The starting design is a 77-residue minibinder that lays two helices across a mostly helical face of LngR, a protein from Escherichia.

Target sequence: MCQNNANSVSEYVRLNIMVKKGEVLPGTIEGEHFWLLMEILPIHSKKIINAMRDHLVFGISRKEVCEKYSVNNGYLSISIAKLNYTHQIVRNMIHYYKDRQ

Starting design: NLSLEELKQEEIEDFEKKMKQFEKDAKQYLDNLEKEGDMEGYEIDKAFIARLKKHDYAQHDEEIAWLDKLIEEEKNQ

Predicted structure:
């Protein structure tokens, strides 16, 4: 194996951990994808929804969105955790639908 | 730069920090629902939070097992 394998393996392992966790990284989800997930989630507060969208779709920091929308940091964190869990469940469900194309 | 064993240790430490923060956030979240008097929402979300926690621990255990497998494979090269 070449001398750069250790660095490549470390980066590969980090990436795979992130993907397997199913976490939506800040600024990485498209708006349409976000809204589809929100159709499943029982979250009704416009302030929390807007904070989640700005953070997850547009990459605005947790601190900034909490200030902008006057939302509690713990409330935002749990709401994002709900979205991440839902996202993981949907990803796990995909294989049940592949054979119906 | 990090060896697989160092990366595993980093993941263990990061998970511990994450779960400590999760417990604080969950308490704040549930306290706010209780303060607002939404006890039906409180019970539902308390159960959901417990399920999120259980899921995160199970996923972490799987990640550690996968890292252990990679470490073993590296030693057998």
């Amino acid at each position: 194996m070449c001398q750069n394998n250790a660095n490549s393996v470390s980066e590969y392992v980090r990436l795979n951990i992130m993907v397997k966790k199913g976490e939506v990284l800040p600024g990485t989800i498209e708006g349409e994808h976000f809204w589809l997930l929100m159709e499943i989630l029982p979250i009704h507060s416009k302030k929390i929804i807007n904070a989640m969208r700005d953070h997850l779709v547009f990459g605005i920091s947790r601190k900034e969105v909490c200030e902008k929308y006057s939302v509690n940091n713990g409330y935002l964190s749990i709401s994002i955790a709900k979205l991440n869990y839902t996202h993981q469940i949907v990803r796990n469900m995909i294989h049940y639908y592949k054979d119906r194309q | 730069n990090l060896s697989l064993e160092e990366l595993k240790q980093e993941e263990i430490e990061d998970f511990e920090k994450k779960m400590k923060q999760f417990e604080k956030d969950a308490k704040q979240y549930l306290d706010n629902l209780e303060k607002e008097g939404d006890m039906e929402g409180y019970e539902i979300d308390k159960a959901f939070i417990a399920r999120l926690k259980k899921h995160d621990y199970a996923q972490h255990d799987e990640e550690i097992a996968w890292l252990d497998k990679l470490i073993e494979e590296e030693k057998n090269q």

The binder's first helix runs from target Val13 and Arg14 to target Gly74 and Ile78. Its second returns past target Lys82 and Tyr85 toward target Asn16. All structures and outcomes here are computed predictions, not measurements. Each mutant is compared with the current lead, initially the starting design.

## Mutant 1: L2Y

Q: Leu2, in the binder's opening loop, only grazes target Ser10 and Arg14. What does L2Y do to predicted binding?

A: Nothing meaningful. Tyr2 makes a backbone hydrogen bond to target Ser10, which needs no particular side chain. Leu2 stays.

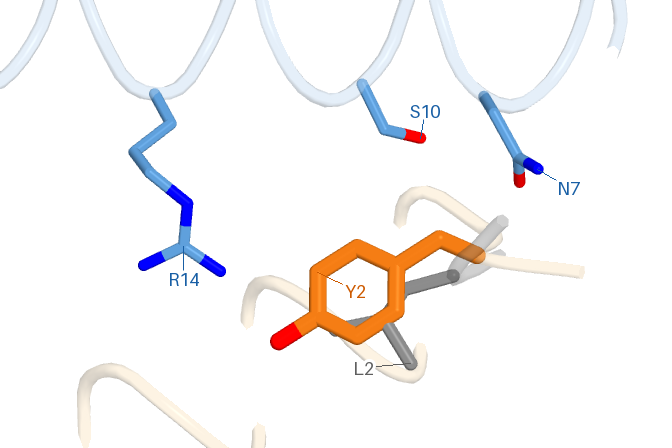
L2Y near target Asn7, Ser10 and Arg14, with the old side chain gray, the new one orange and target residues blue. These views use one predicted model apiece and draw its polar contacts as dashes; the text goes by what most predictions agree on, which may be fewer bonds.

## Mutant 2: E11F+F48W

Q: Glu11, in helix 1, touches target Ile17 and forms a salt bridge with target Lys21. Phe48, in helix 2, rests on target Lys82 and Tyr85. Is E11F+F48W predicted to bind tighter or looser?

A: Far tighter, and it becomes the current lead. Both new rings keep the old packing partners, while binder Glu63 takes over the salt bridge. More buried nonpolar surface probably helps, though neither change can be credited alone.

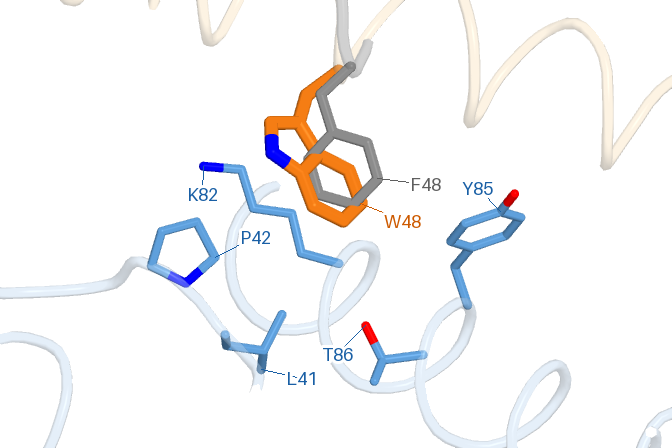
F48W with target Leu41, Lys82 and Tyr85.

## Mutant 3: L2V

Q: Binder Leu2 now has a backbone hydrogen bond to target Ser10. Is L2V expected to outperform the current lead?

A: No, it is on par. Valine keeps that bond, again suggesting the side chain matters little. Leu2 stays.

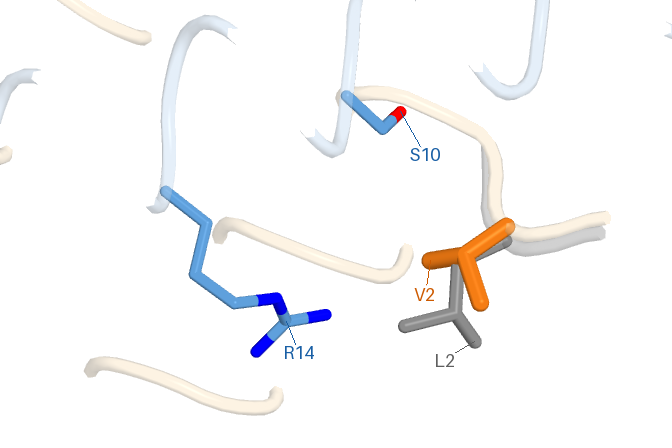
L2V beside target Ser10 and Arg14.

## Mutant 4: E63I

Q: Glu63, in helix 2, touches target Ile17 and pairs with target Lys21. What is the predicted impact of E63I?

A: Positive, and the change is carried forward. Ile63 lies against target Lys20, whose hydrocarbon stem may offer packing worth more than the lost salt bridge.

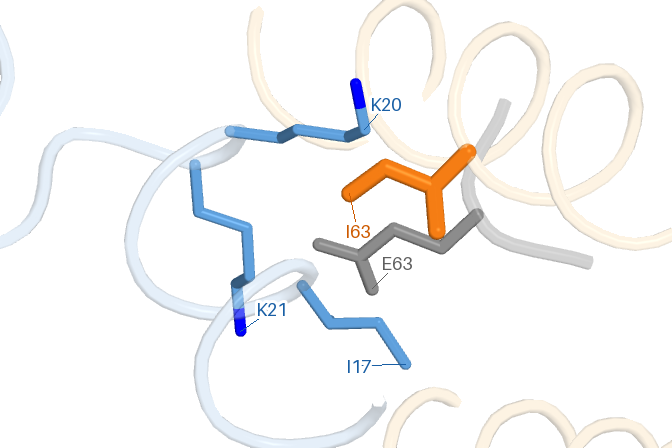
E63I with target Ile17, Lys20 and Lys21.

## Mutant 5: W48Y

Q: Binder Trp48 sits against target Lys82 and Tyr85. Does W48Y leave predicted binding intact?

A: No, it impairs it. Tyrosine keeps both partners, but binder Arg51 loses contact with target Tyr85. The smaller ring probably covers this patch less well, and Trp48 stays.

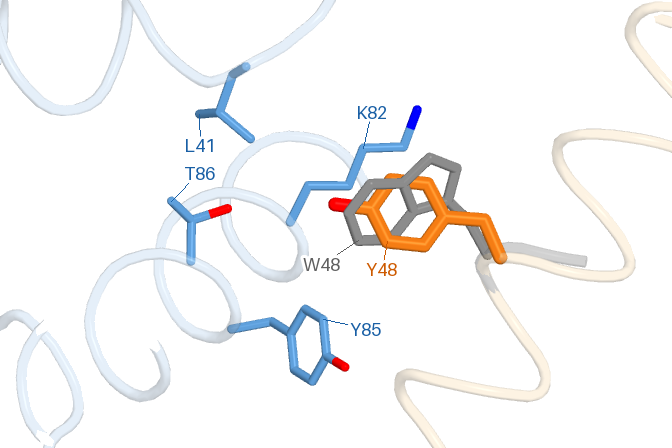
W48Y near target Leu41, Lys82 and Tyr85.

## Mutant 6: K18R+H55L

Q: Lys18, in helix 1, pairs with target Glu23 near target Lys21. His55, in helix 2, touches target Tyr85 and hydrogen-bonds to target Gln88. What is the predicted outcome of K18R+H55L?

A: A large reduction in binding. Arg18 loses the salt bridge but remains near the like charge, and Leu55 keeps only target Tyr85. Either lost polar interaction could be responsible.

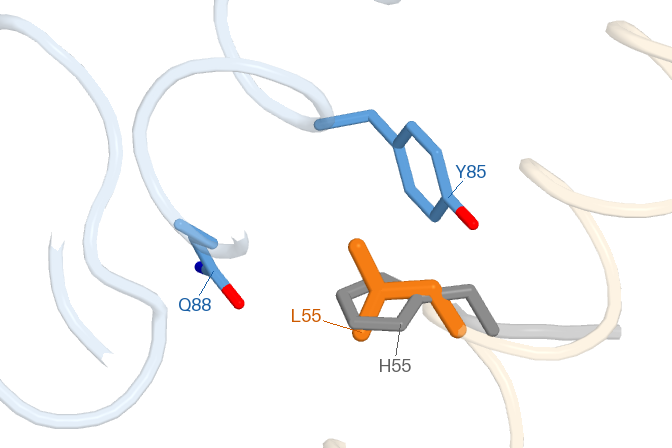
H55L beside target Tyr85 and Gln88.

## Mutant 7: L7A+R51W

Q: Leu7, in helix 1, nestles among target Ser10, Val13 and Arg14. Arg51, in helix 2, leans on target Tyr85. Is L7A+R51W modelled as a tighter or looser binder?

A: Much looser. Ala7 reaches only target Val13, while Trp51 touches and hydrogen-bonds to target Tyr85. The cost may come from lost packing at binder position 7, added bulk at 51, or both.

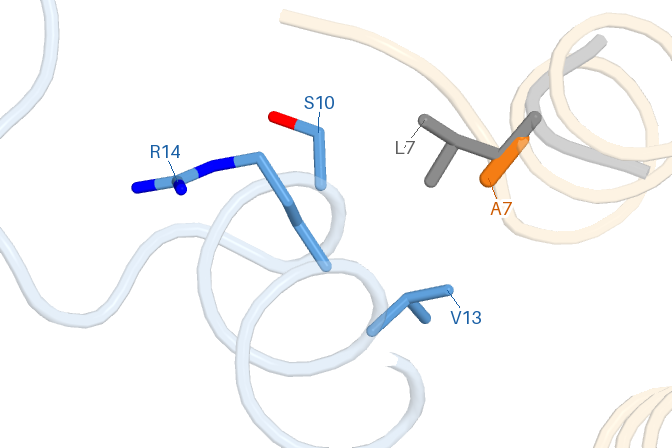
L7A with target Ser10, Val13 and Arg14.

## Mutant 8: I63W

Q: Binder Ile63 rests on target Lys20. Does I63W beat the current lead in predicted binding?

A: No, it falls far short. Trp63 reaches target Ile17 and Lys20, but binder Trp66 loses its contact with that lysine. The large ring may crowd its neighbour.

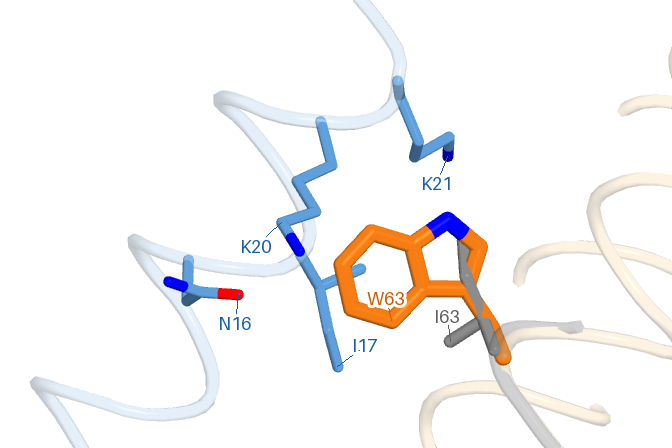
I63W near target Asn16, Ile17, Lys20 and Lys21.

## Mutant 9: Q59D+W66L

Q: In helix 2, Gln59 hydrogen-bonds to target Gln88 and the backbone of target Lys21, while Trp66 covers target Val13, Asn16 and Lys20. How does Q59D+W66L affect binding?

A: Very negatively, by prediction. Asp59 merely brushes target Gln88, and Leu66 shifts to target Ile17. Both shorter side chains seem unable to sustain the old contacts, though their effects cannot be separated.

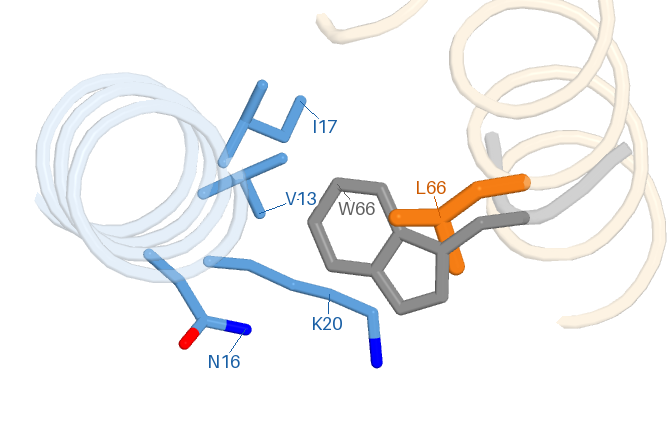
W66L with target Val13, Asn16, Ile17 and Lys20.

## Mutant 10: W48D

Q: W48D replaces the binder ring lying on target Lys82 and Tyr85 with a short acid. Does predicted binding hold?

A: No, it weakens. Asp48 hardly reaches target Lys82 and loses target Tyr85, so an opposite charge apparently cannot replace the ring's packing.

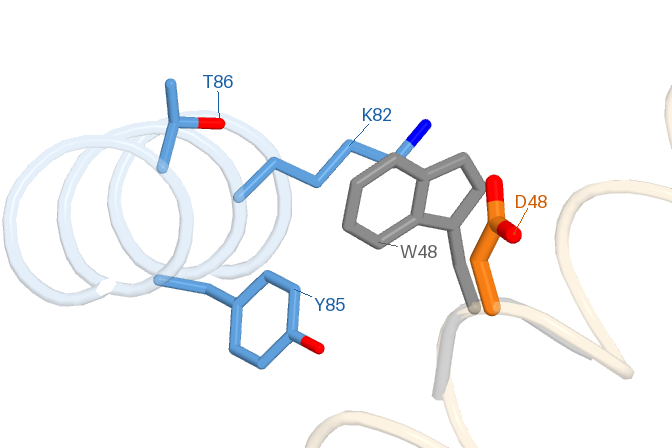
W48D beside target Lys82, Tyr85 and Thr86.

## Mutant 11: Y29D

Q: Tyr29, in helix 1, contacts target Gly74, Tyr75 and Ile78. What does Y29D bring?

A: A predicted improvement, making this the current lead. Asp29 keeps the same partners, binder Gln28 gains a hydrogen bond to target Asn73, and binder Asn32 takes over contact with target Asn72. A smaller residue may let this end of the helix settle better.

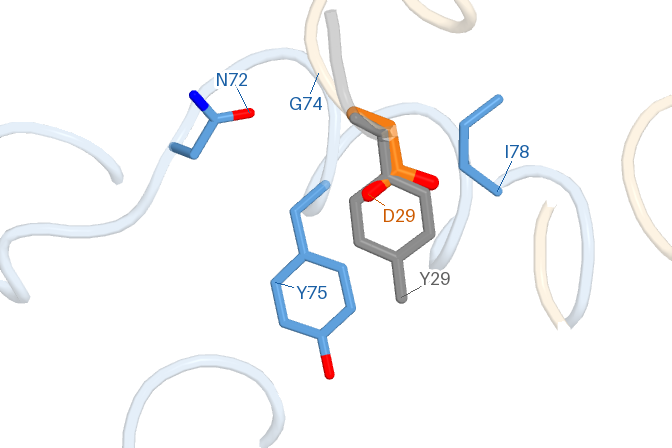
Y29D with target Asn72, Gly74, Tyr75 and Ile78.

## Mutant 12: A26F

Q: Ala26, in helix 1, just skims target Ile78. Does A26F tighten or loosen predicted binding?

A: Neither. Phe26 meets target Ile78 and Ala81, but binder Phe22 loses that isoleucine, so the gains and losses may cancel. Ala26 stays.

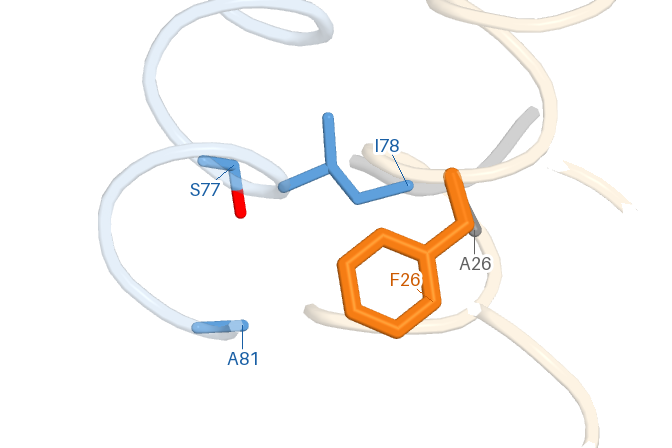
A26F near target Ser77, Ile78 and Ala81.

## Mutant 13: Q28G

Q: Gln28, in helix 1, hydrogen-bonds to target Asn73 and the backbone of target Gly74. Is Q28G expected to outperform the current lead?

A: No, they are about level, and Gln28 stays. Glycine gives up those bonds and makes only glancing contact, suggesting they contribute little and are unlikely to explain the gain from Y29D.

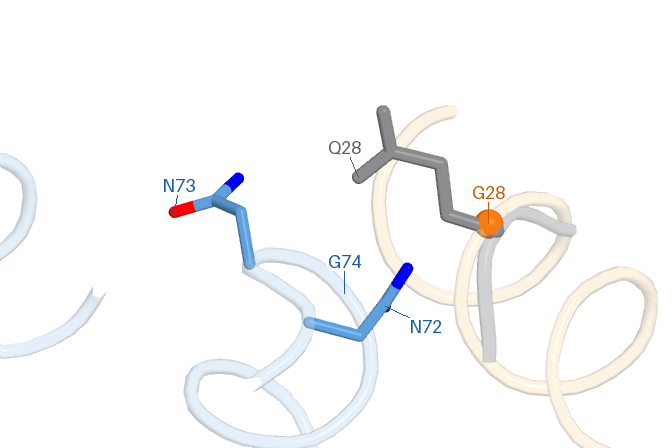
Q28G beside target Asn72, Asn73 and Gly74.

## Mutant 14: D25Y+W66A

Q: Asp25, in helix 1, pairs with target Arg62 and hydrogen-bonds to target Asn73 and Ser77. Binder Trp66 covers target Val13, Asn16 and Lys20. What is the predicted impact of D25Y+W66A?

A: Negative. Tyr25 trades the salt bridge for a hydrogen bond and lies against target Arg62, Gly74 and Ser77. Ala66 touches only target Tyr12. Losing either the charge or the ring could explain the drop.

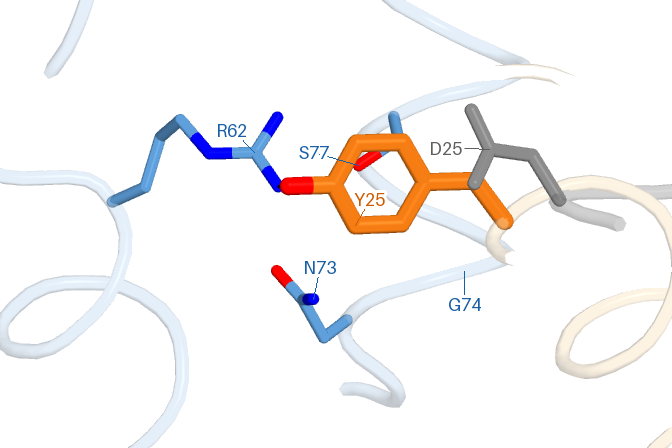
D25Y with target Arg62, Asn73, Gly74 and Ser77.

## Mutant 15: L52S

Q: Leu52, in helix 2, sits among target Ala81, Lys82 and Tyr85. Does L52S preserve predicted binding?

A: No, it badly impairs it. Ser52 makes no lasting target contact, and binder Gln59 loses its bond to target Gln88. Small, polar serine probably leaves a nonpolar patch unfilled.

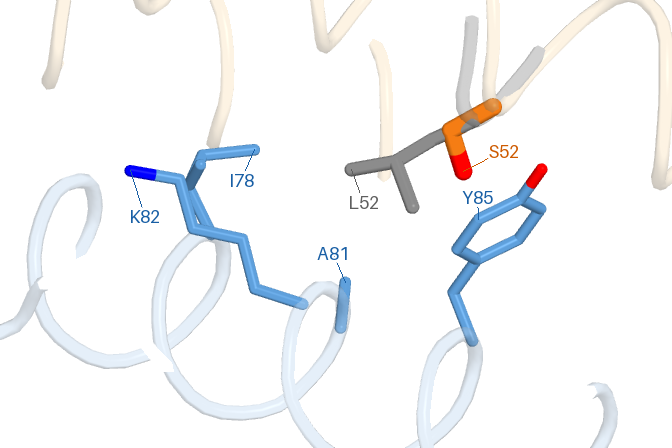
L52S near target Ile78, Ala81, Lys82 and Tyr85.

## Mutant 16: K18E+L52K

Q: Binder Lys18 pairs with target Glu23, and binder Leu52 contacts target Ala81, Lys82 and Tyr85. What is the outcome of K18E+L52K?

A: A steep fall in predicted binding. Glu18 pairs with target Lys21 but sits near the like-charged target Glu23. Lys52 keeps only target Tyr85, which fits a need for nonpolar packing there, although either change could contribute.

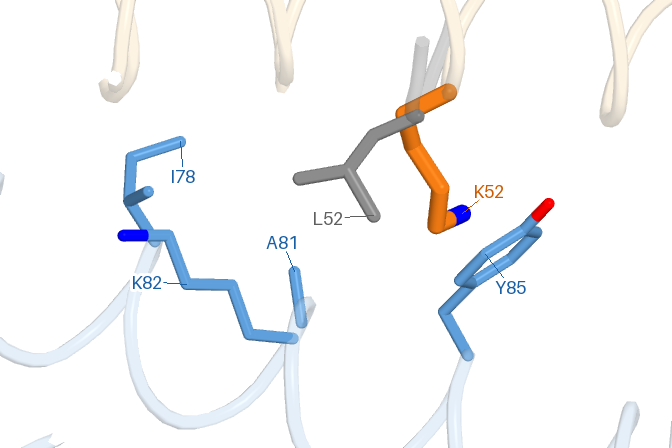
L52K with target Ile78, Ala81, Lys82 and Tyr85.

## Mutant 17: E10D+D29H

Q: In helix 1, Glu10 forms a salt bridge with target Arg14, and Asp29 touches target Gly74, Tyr75 and Ile78. Is E10D+D29H tighter or looser?

A: Neither; predicted affinity roughly matches the current lead, which stays. Asp10 loses the bridge, while His29 keeps the same partners. Unless the changes offset each other, neither that bridge nor an acid at binder position 29 seems essential.

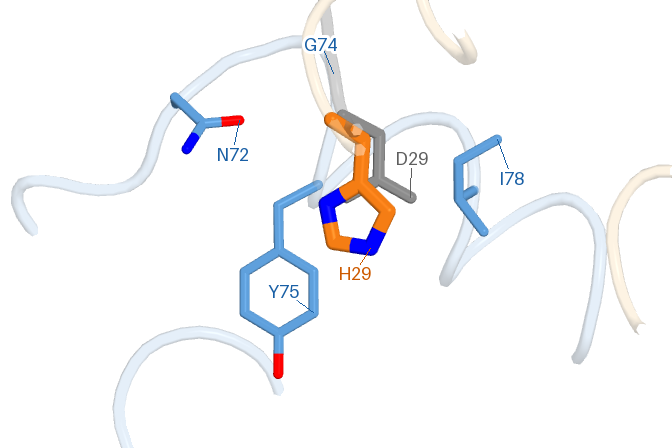
D29H beside target Gly74, Tyr75 and Ile78.

## Mutant 18: L7E

Q: Binder Leu7 contacts target Ser10, Val13 and Arg14. Is L7E predicted to beat the current lead?

A: No, it is comparable, and Leu7 stays. Glu7 keeps that packing and adds a hydrogen bond to target Ser10 and a salt bridge with target Arg14. These may just repay the cost of partly burying a charge.

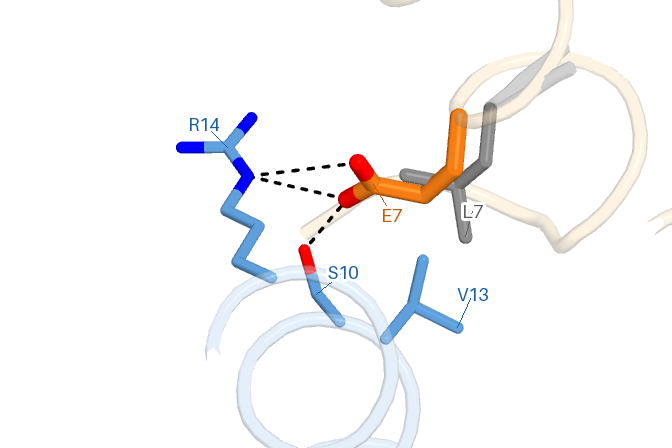
L7E with target Ser10, Val13 and Arg14.

## Mutant 19: W48L

Q: Binder Trp48 now spans target Leu41, Lys82 and Tyr85. How does W48L affect predicted binding?

A: Very negatively. Leu48 retains only target Lys82, and binder Arg51 and Leu52 also lose contacts. Nonpolar character alone seems insufficient, though the contacts do not clearly explain why leucine costs more than aspartate did.

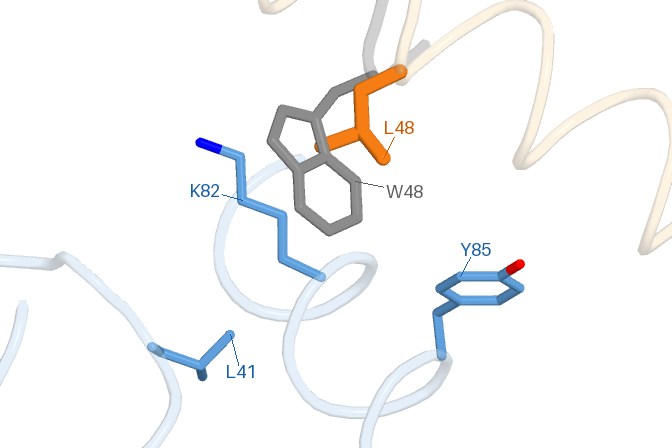
W48L near target Leu41, Lys82 and Tyr85.

## What LngR wants from a binder

The best design is mutant 11, which carries E11F+Y29D+F48W+E63I. It is predicted to bind far better than the start, with a confidently modelled interface.

Final design: NLSLEELKQEFIEDFEKKMKQFEKDAKQDLDNLEKEGDMEGYEIDKAWIARLKKHDYAQHDEIIAWLDKLIEEEKNQ

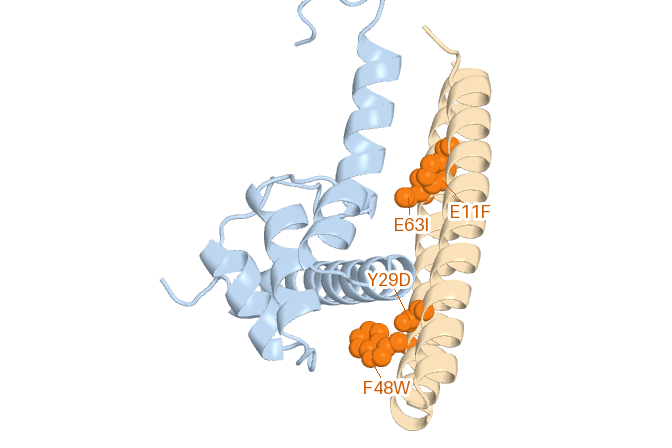
The final complex, with the target pale blue, the binder pale orange and side chains that differ from the start as orange spheres.

The predictions favor broad nonpolar coverage around target Ala81, Lys82 and Tyr85. Binder position 48 prefers tryptophan to tyrosine, aspartate or leucine, and position 52 prefers leucine to the polar residues tried. Near target Ile17 and Lys20, they favor a medium-sized nonpolar residue at binder position 63, where isoleucine beats both glutamate and tryptophan. Binder Phe11 also fits here, though it is only tested together with Trp48.

On the binder, Lys18, Asp25, Arg51, His55, Gln59 and the large ring of Trp66 look worth keeping, with the caution that their evidence comes from paired changes. Position 29 favors aspartate over tyrosine and appears to tolerate histidine. Position 7 accepts leucine or glutamate, both long enough to reach target Arg14. Binder positions 2, 10, 26 and 28 seem indifferent to the changes tried.

The predictions argue against shrinking the binder's anchors at 48 and 52, overfilling position 63, or assuming that an extra contact will improve binding without checking what its neighbours lose.